The target is NIPSNAP from Nocardia.

Target sequence: MTTTVTVIDEIAVPRERVEEWSRRWRSDYLPGAGDRGMRVIRQCRGFTSADTVTLLIQWELPGIYEFYRMRAAAGADDGVSRFWQWTDSLAVARSRRVLEEVR

Starting minibinder sequence: GTEVRLKYDKYYGQYMFLVKEDGRRFVVILDEIREHAVIYNMDTNEAFLYDASKSLRERVKNLLEAKAPISEVFSVLN

The two are predicted to dock like this:
Amino acid sequence: MTTTVTVIDEIAVPRERVEEWSRRWRSDYLPGAGDRGMRVIRQCRGFTSADTVTLLIQWELPGIYEFYRMRAAAGADDGVSRFWQWTDSLAVARSRRVLEEVR
Amino acid sequence: GTEVRLKYDKYYGQYMFLVKEDGRRFVVILDEIREHAVIYNMDTNEAFLYDASKSLRERVKNLLEAKAPISEVFSVLN
Repeated sequence: MTTTVTVIDEIAVPRERVEEWSRRWRSDYLPGAGDRGMRVIRQCRGFTSADTVTLLIQWELPGIYEFYRMRAAAGADDGVSRFWQWTDSLAVARSRRVLEEVR
Repeated sequence: GTEVRLKYDKYYGQYMFLVKEDGRRFVVILDEIREHAVIYNMDTNEAFLYDASKSLRERVKNLLEAKAPISEVFSVLN
């Protein structure tokens, strides 16, 4: 039995850039992420801050081998690098966490 | 020969070597956090996962930076 891998993205963006970021994420990042084996489990948006909105995206992969295959494919795709460079040019902060399920 | 491009990903603590050798494409990942070495063949979708100490990862890094054949990387890890 393989342990599922959870990936959590938190991206804090200025309020006025949320729709733009979400649109570009959906068009330029999401399809490739799916092709690399990442499945979206949950999306959340902060609603309590006036100036900054935190977007949370939870992804899942079946196990560690799928995680490393995803990493390898992402590393070989310059479009992935360009997407995150663009995100960093407008984001207040971002992080990614990689977690395994605990019983 | 062998073409090698190095990328470091700080979010994962990973060195990633993009290797092209005689038309074959590989990605070698050296993971500083989980202490793994991974050789991924992009053409066959095959991955080989190894436990790799810091010293072993440094040996692999040196081979890749010297553009050694991928077979030598497999040899060191096996």

Every structure and outcome here is a computational prediction, and none has been measured in an assay.

## Step 1: Glutamine to glutamate

What does Q14→E do in the binder's second strand? It leaves predicted binding unchanged. Q14 hydrogen-bonds to the target's R71, and glutamate turns that link into a salt bridge. Burying a charge means giving up water, which may cancel the added attraction. The starting design remains the parent sequence, the best so far and the basis for the next mutation.

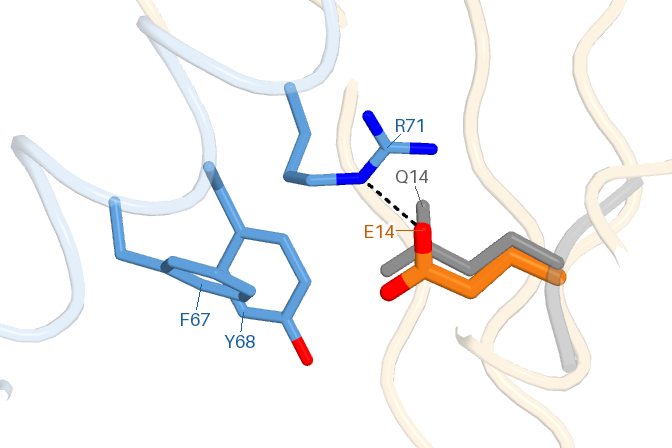
Q14→E beside the target's F67, Y68 and R71, with the old side chain in gray, the new one in orange and target residues in blue. Dashes in these pictures mark polar contacts in a single prediction; the discussion ignores those that don't recur across predictions.

## Step 2: Leucine in a loop

How does the binder respond to the loop mutation R34→L? The result is a predicted gain, and L34 joins the parent sequence. A long, charged side chain gives way to a compact, nonpolar one, yet both only graze the target's I64 and Y68. The contacts do not explain the difference.

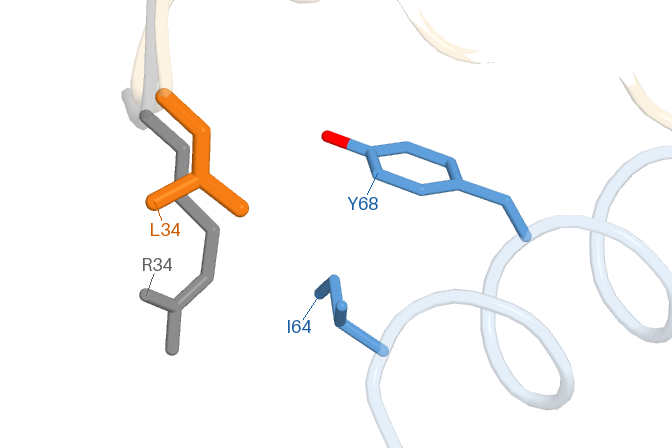
R34→L near the target's I64 and Y68.

## Step 3: One methyl group

Does A47→G, in the binder's fifth strand, make a difference? The variant performs about the same in silico, so A47 stays. Alanine rests against the target's Y65 and makes a backbone hydrogen bond with it, whereas glycine has no lasting contact. The binder's L49 now meets Y65, which may compensate.

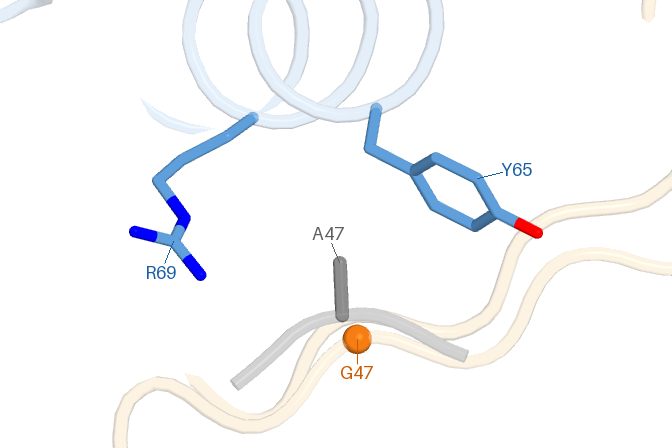
A47→G with the target's Y65 and R69.

## Step 4: Valine to isoleucine

What happens when V38→I adds a carbon in the binder's fourth strand? The modelled interface deteriorates, and the parent sequence keeps valine. Either residue sits against the target's Y68, but with isoleucine present, the binder's I29 loses its own contact with that ring. The extra bulk may disturb a close fit shared among neighbours.

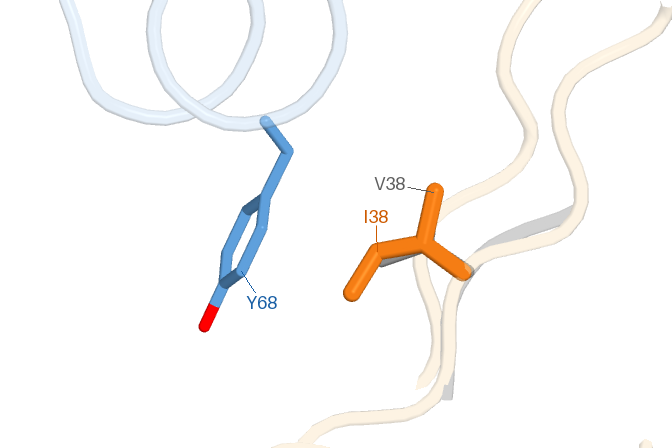
V38→I next to the target's Y68.

## Step 5: Tyrosine to leucine

How does Y12→L, in a binder loop, compare with the parent sequence? It outperforms it in silico and is carried forward. Tyrosine lies against the target's F67, R71, R96 and V98 and hydrogen-bonds to R96. Leucine retains only the packing against R71 and R96.

Elsewhere, the binder's Y11 gains a hydrogen bond to target D88, and its L18 and L49 reach target G75 and I64, respectively, while its A47 loses the backbone bond with target Y65. A smaller residue at 12 may let the binder settle better as a whole.

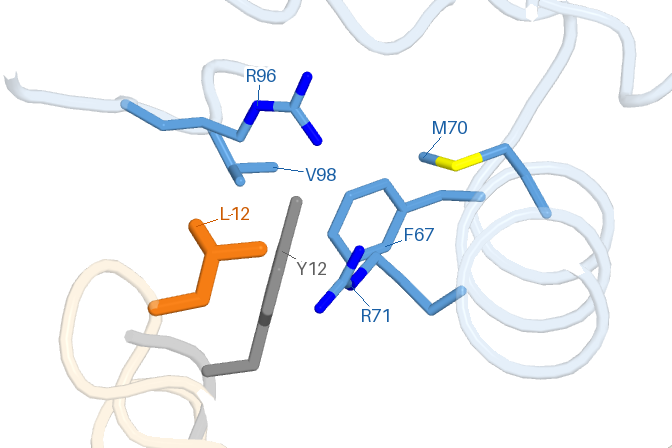
Y12→L among the target's F67, M70, R71, R96 and V98.

## Step 6: Aspartate and threonine

What comes of pairing Q14→D with V27→T, in the binder's second and third strands? The predicted loss is large, and neither is kept. Aspartate forms a salt bridge with the target's R71 in place of glutamine's hydrogen bond and packing. Threonine touches the target's A72, as valine does.

Aspartate may be too short to lie along the arginine, or threonine's hydroxyl may be poorly suited to a nonpolar contact. This step cannot separate the two.

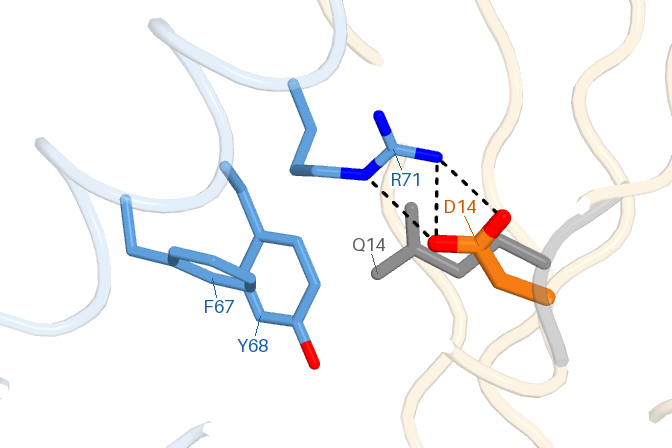
Q14→D with the target's F67, Y68 and R71.

## Step 7: Histidine at 14

And if the binder carries Q14→H alone? The modelled interface holds steady, and Q14 remains. Histidine preserves both the hydrogen bond and the packing with the target's R71, and its ring also reaches the target's F67. That added contact brings no evident benefit.

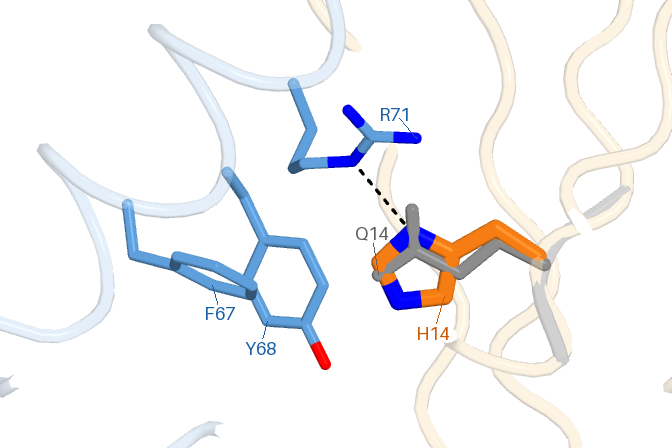
Q14→H beside the target's F67, Y68 and R71.

## Step 8: Two leucines

How do L18→F and L49→G fare together, in the binder's second and fifth strands? Predicted binding is reduced, so both leucines stay. Phenylalanine covers the same target residues as L18, G75 and A76. Glycine gives up L49's packing against the target's I64, Y65 and Y68, making just a backbone hydrogen bond with Y65.

The binder's L34 now meets target V98, and its H36 and Y50 meet target I64, but its R5 and K7 lose their salt bridges to target D78. Either the added ring or the missing side chain could be shifting the fit.

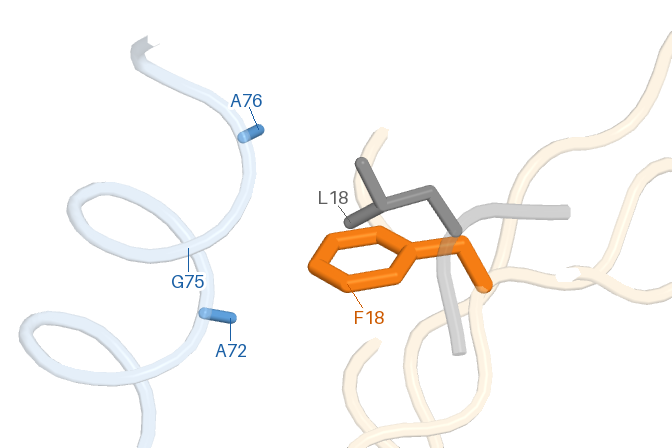
L18→F near the target's A72, G75 and A76.

## Step 9: Two smaller side chains

What is the effect of Y11→S in a binder loop, along with I29→V in the third strand? The pair underperforms in silico and is set aside. Y11 hydrogen-bonds to the target's D88 and leans on D88 and R94, while serine touches target R96 instead. Valine keeps I29's contacts with the target's Y68 and A72 but falls short of R71.

The binder's L12, Y40 and A47 gain contacts, while its L49 leaves target I64 and Y65. Reduced coverage at either mutated site is a plausible cause.

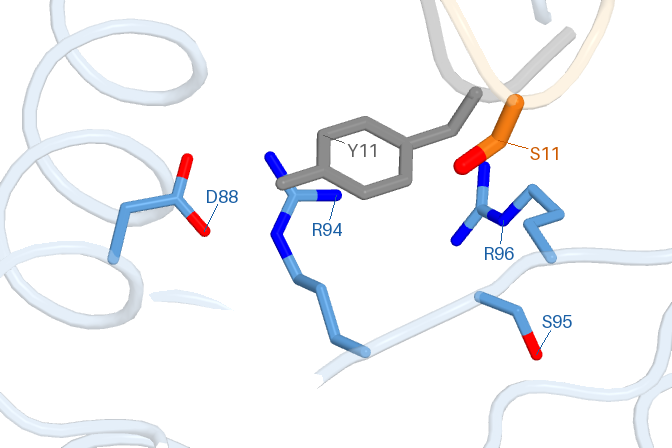
Y11→S with the target's D88, R94, S95 and R96.

## Step 10: Arginine and glycine

Where does the binder end up with K7→R in its first strand and V38→G in its fourth? It takes a predicted loss, leaving the parent sequence as it is. Arginine maintains lysine's bonds to the target's G75 backbone and D78, but drops the hydrogen bond to S81. Glycine removes V38's packing against target Y68, although the binder's H36 picks up target I64. A gap beside Y68, the missing hydrogen bond or both could be responsible.

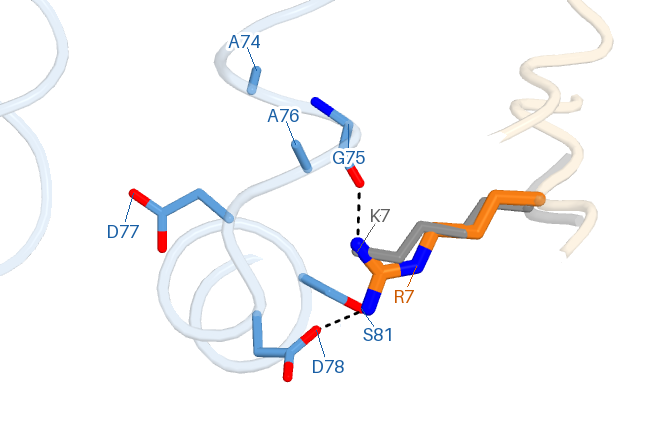
K7→R near the target's G75, D78 and S81.

## Step 11: Glutamate in a new background

Does Q14→E behave differently now that the binder has L12 and L34? Predicted binding is again unchanged, and glutamine stays. Glutamate keeps the packing against the target's R71 and exchanges the hydrogen bond for a salt bridge. A backbone hydrogen bond also appears between the binder's N45 and the target's R69, to no apparent advantage.

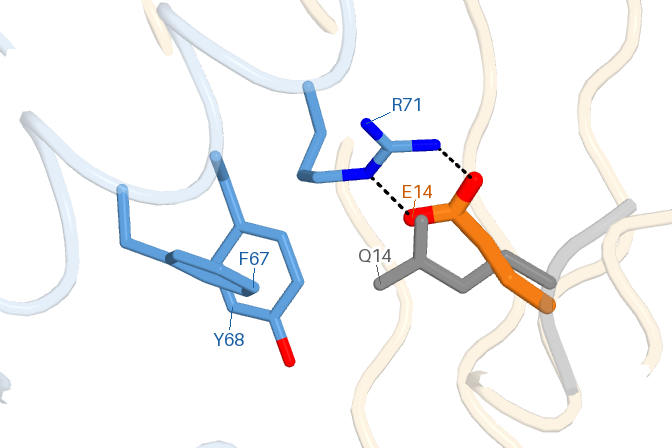
Q14→E alongside the target's F67, Y68 and R71.

## Step 12: Aspartate to asparagine

What follows from D9→N in the binder's first strand? The modelled interface deteriorates, so D9 is retained. Aspartate forms a salt bridge with the target's R71, while asparagine, similar in size but neutral, hardly engages it. This suggests that the charge itself matters at position 9. Its presence there might also explain why another acid at 14 adds so little.

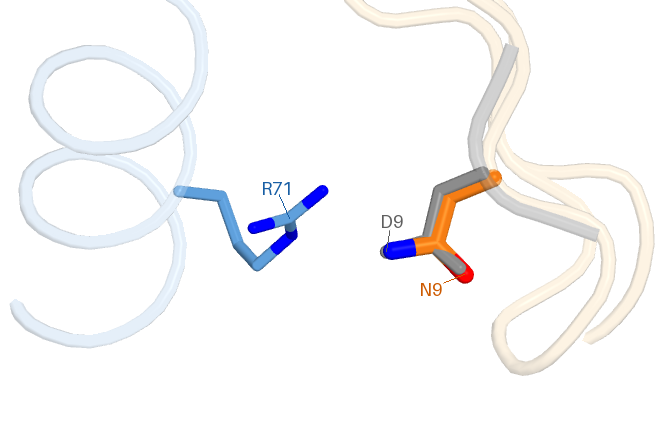
D9→N next to the target's R71.

## Step 13: Glycine at 35

Does E35→G, in the binder's fourth strand, change anything? There is neither a predicted gain nor a loss, and E35 stays in the parent sequence. Neither residue holds a persistent contact with the target, consistent with a position that contributes little to the interface.

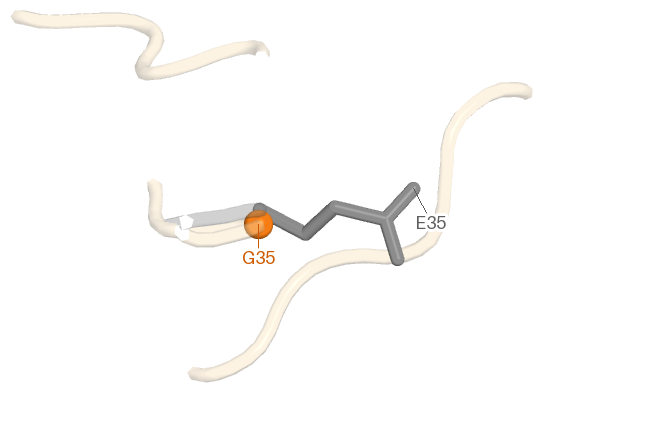
E35→G, with no target residue close enough to be drawn.

## Step 14: Methionine out, methionine in

What about M16→I in the binder's second strand, combined with the loop mutation L34→M? Predicted binding is improved, and both enter the parent sequence. M16 rests on the target's G75, whereas isoleucine only brushes R71 and G75. At 34, leucine's glancing contact gives way to methionine nestled against the target's I64, F67, Y68 and V98.

Methionine's longer, flexible chain seems well suited to this hydrophobic patch. Still, isoleucine generally favors strands and could help the binder's fold, so neither mutation can take sole credit.

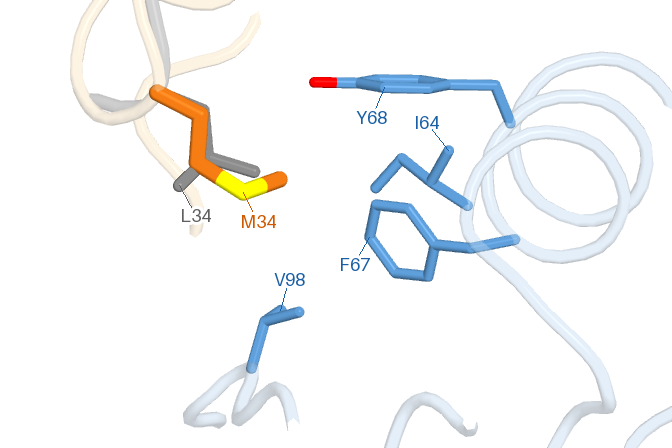
L34→M among the target's I64, F67, Y68 and V98.

## Step 15: Arginine and isoleucine

How does the binder do with M34→R and L49→I? It roughly matches the parent sequence in silico, and neither mutation is adopted. Of methionine's target partners, arginine keeps only V98. Isoleucine at 49 holds the target's I64 and Y68 but lets go of Y65. The thinner contacts do not explain the level outcome, which cautions against treating M34 as essential.

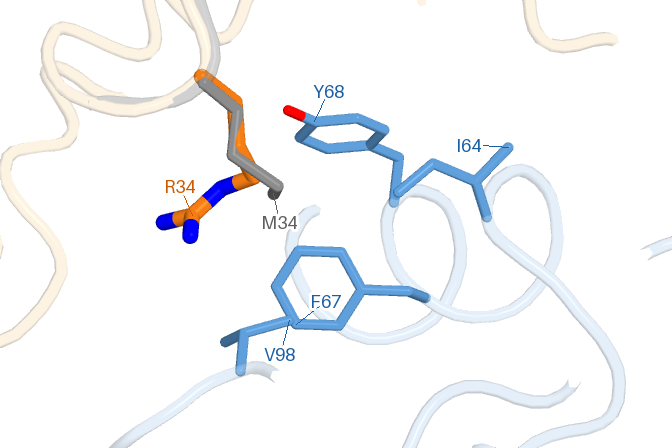
M34→R with the target's I64, F67, Y68 and V98.

## Step 16: Phenylalanine and leucine

What if the binder takes L18→F together with M34→L? This variant underperforms in silico, so L18 and M34 remain. Phenylalanine again matches leucine's contacts with the target's G75 and A76, while L34 merely skims the patch that methionine occupies. The binder's H36 gains target I64, but its R5 loses the salt bridge to target D78 and its M42 leaves target A76.

That salt bridge disappears in both variants containing F18, hinting that the ring disturbs this region, though the mutation is never tested alone.

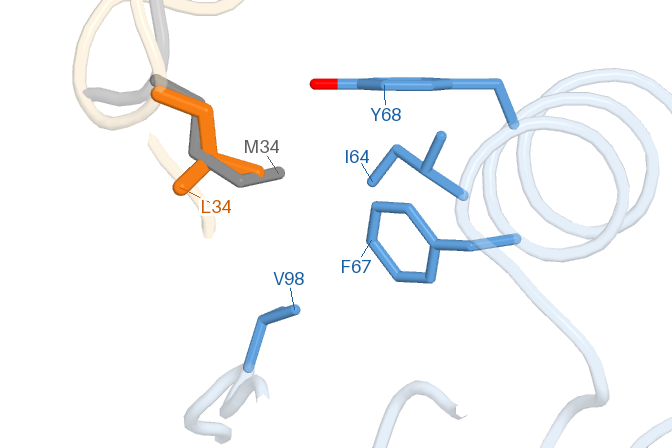
M34→L beside the target's I64, F67, Y68 and V98.

## Step 17: Glutamate with I16 and M34

How does Q14→E perform in a binder carrying I16 and M34? The modelled interface is about as good as before, and Q14 is kept. Glutamate replaces the hydrogen bond to the target's R71 with a salt bridge and packing, and the binder's I16 settles against target G75. In each background tried, glutamine and glutamate appear interchangeable.

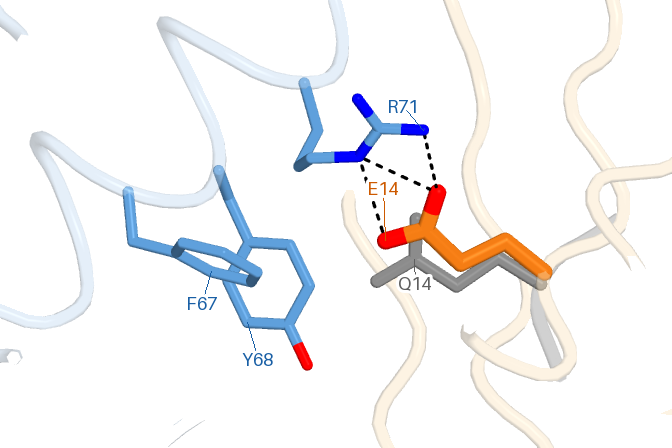
Q14→E near the target's F67, Y68 and R71.

## What the predictions favor

The best design overall comes from step 14. It differs from the start by Y12→L, M16→I and R34→M, outperforms it by a wide margin in silico, and has a confidently predicted interface.

Final sequence: GTEVRLKYDKYLGQYIFLVKEDGRRFVVILDEIMEHAVIYNMDTNEAFLYDASKSLRERVKNLLEAKAPISEVFSVLN

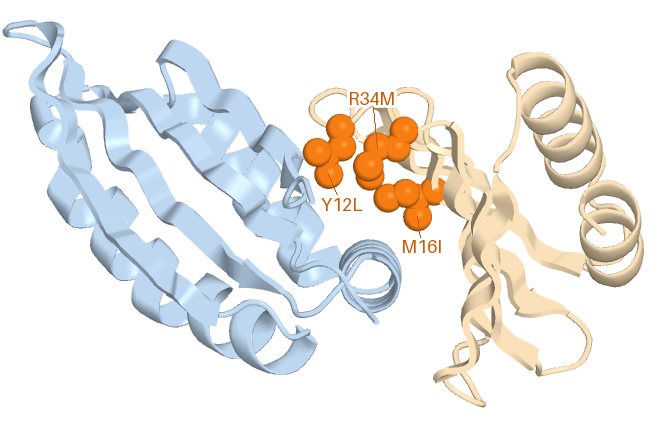
The final complex, with the target in pale blue, the binder in pale orange and the side chains that differ from the start as orange spheres.

The predictions favor a sheet that lays closely fitted, mostly nonpolar side chains along the target's helical surface from I64 to A76. The target's Y68 is central: the binder surrounds it with I29, M34, V38 and L49, and hydrogen-bonds to it through D31 and H36. The binder's V27 and Y40 cover target A72, while its L18 and M42 cover target A76.

Around that core, the favored binder supplies polar partners: an acid at 9 for target R71, basic R5 and K7 for target D78, and Y11 for target D88 and R94. Leucine is preferred to tyrosine at 12, and position 14 accepts glutamine, glutamate or histidine. Methionine makes the fullest contact at 34, though arginine does about as well when paired with I49.

The predictions argue against replacing the binder's D9 with a neutral amide or enlarging its V38. With less certainty, because these mutations come in pairs, they also disfavor aspartate at 14, threonine at 27, phenylalanine at 18, arginine at 7 and smaller side chains at 11, 29, 38 or 49.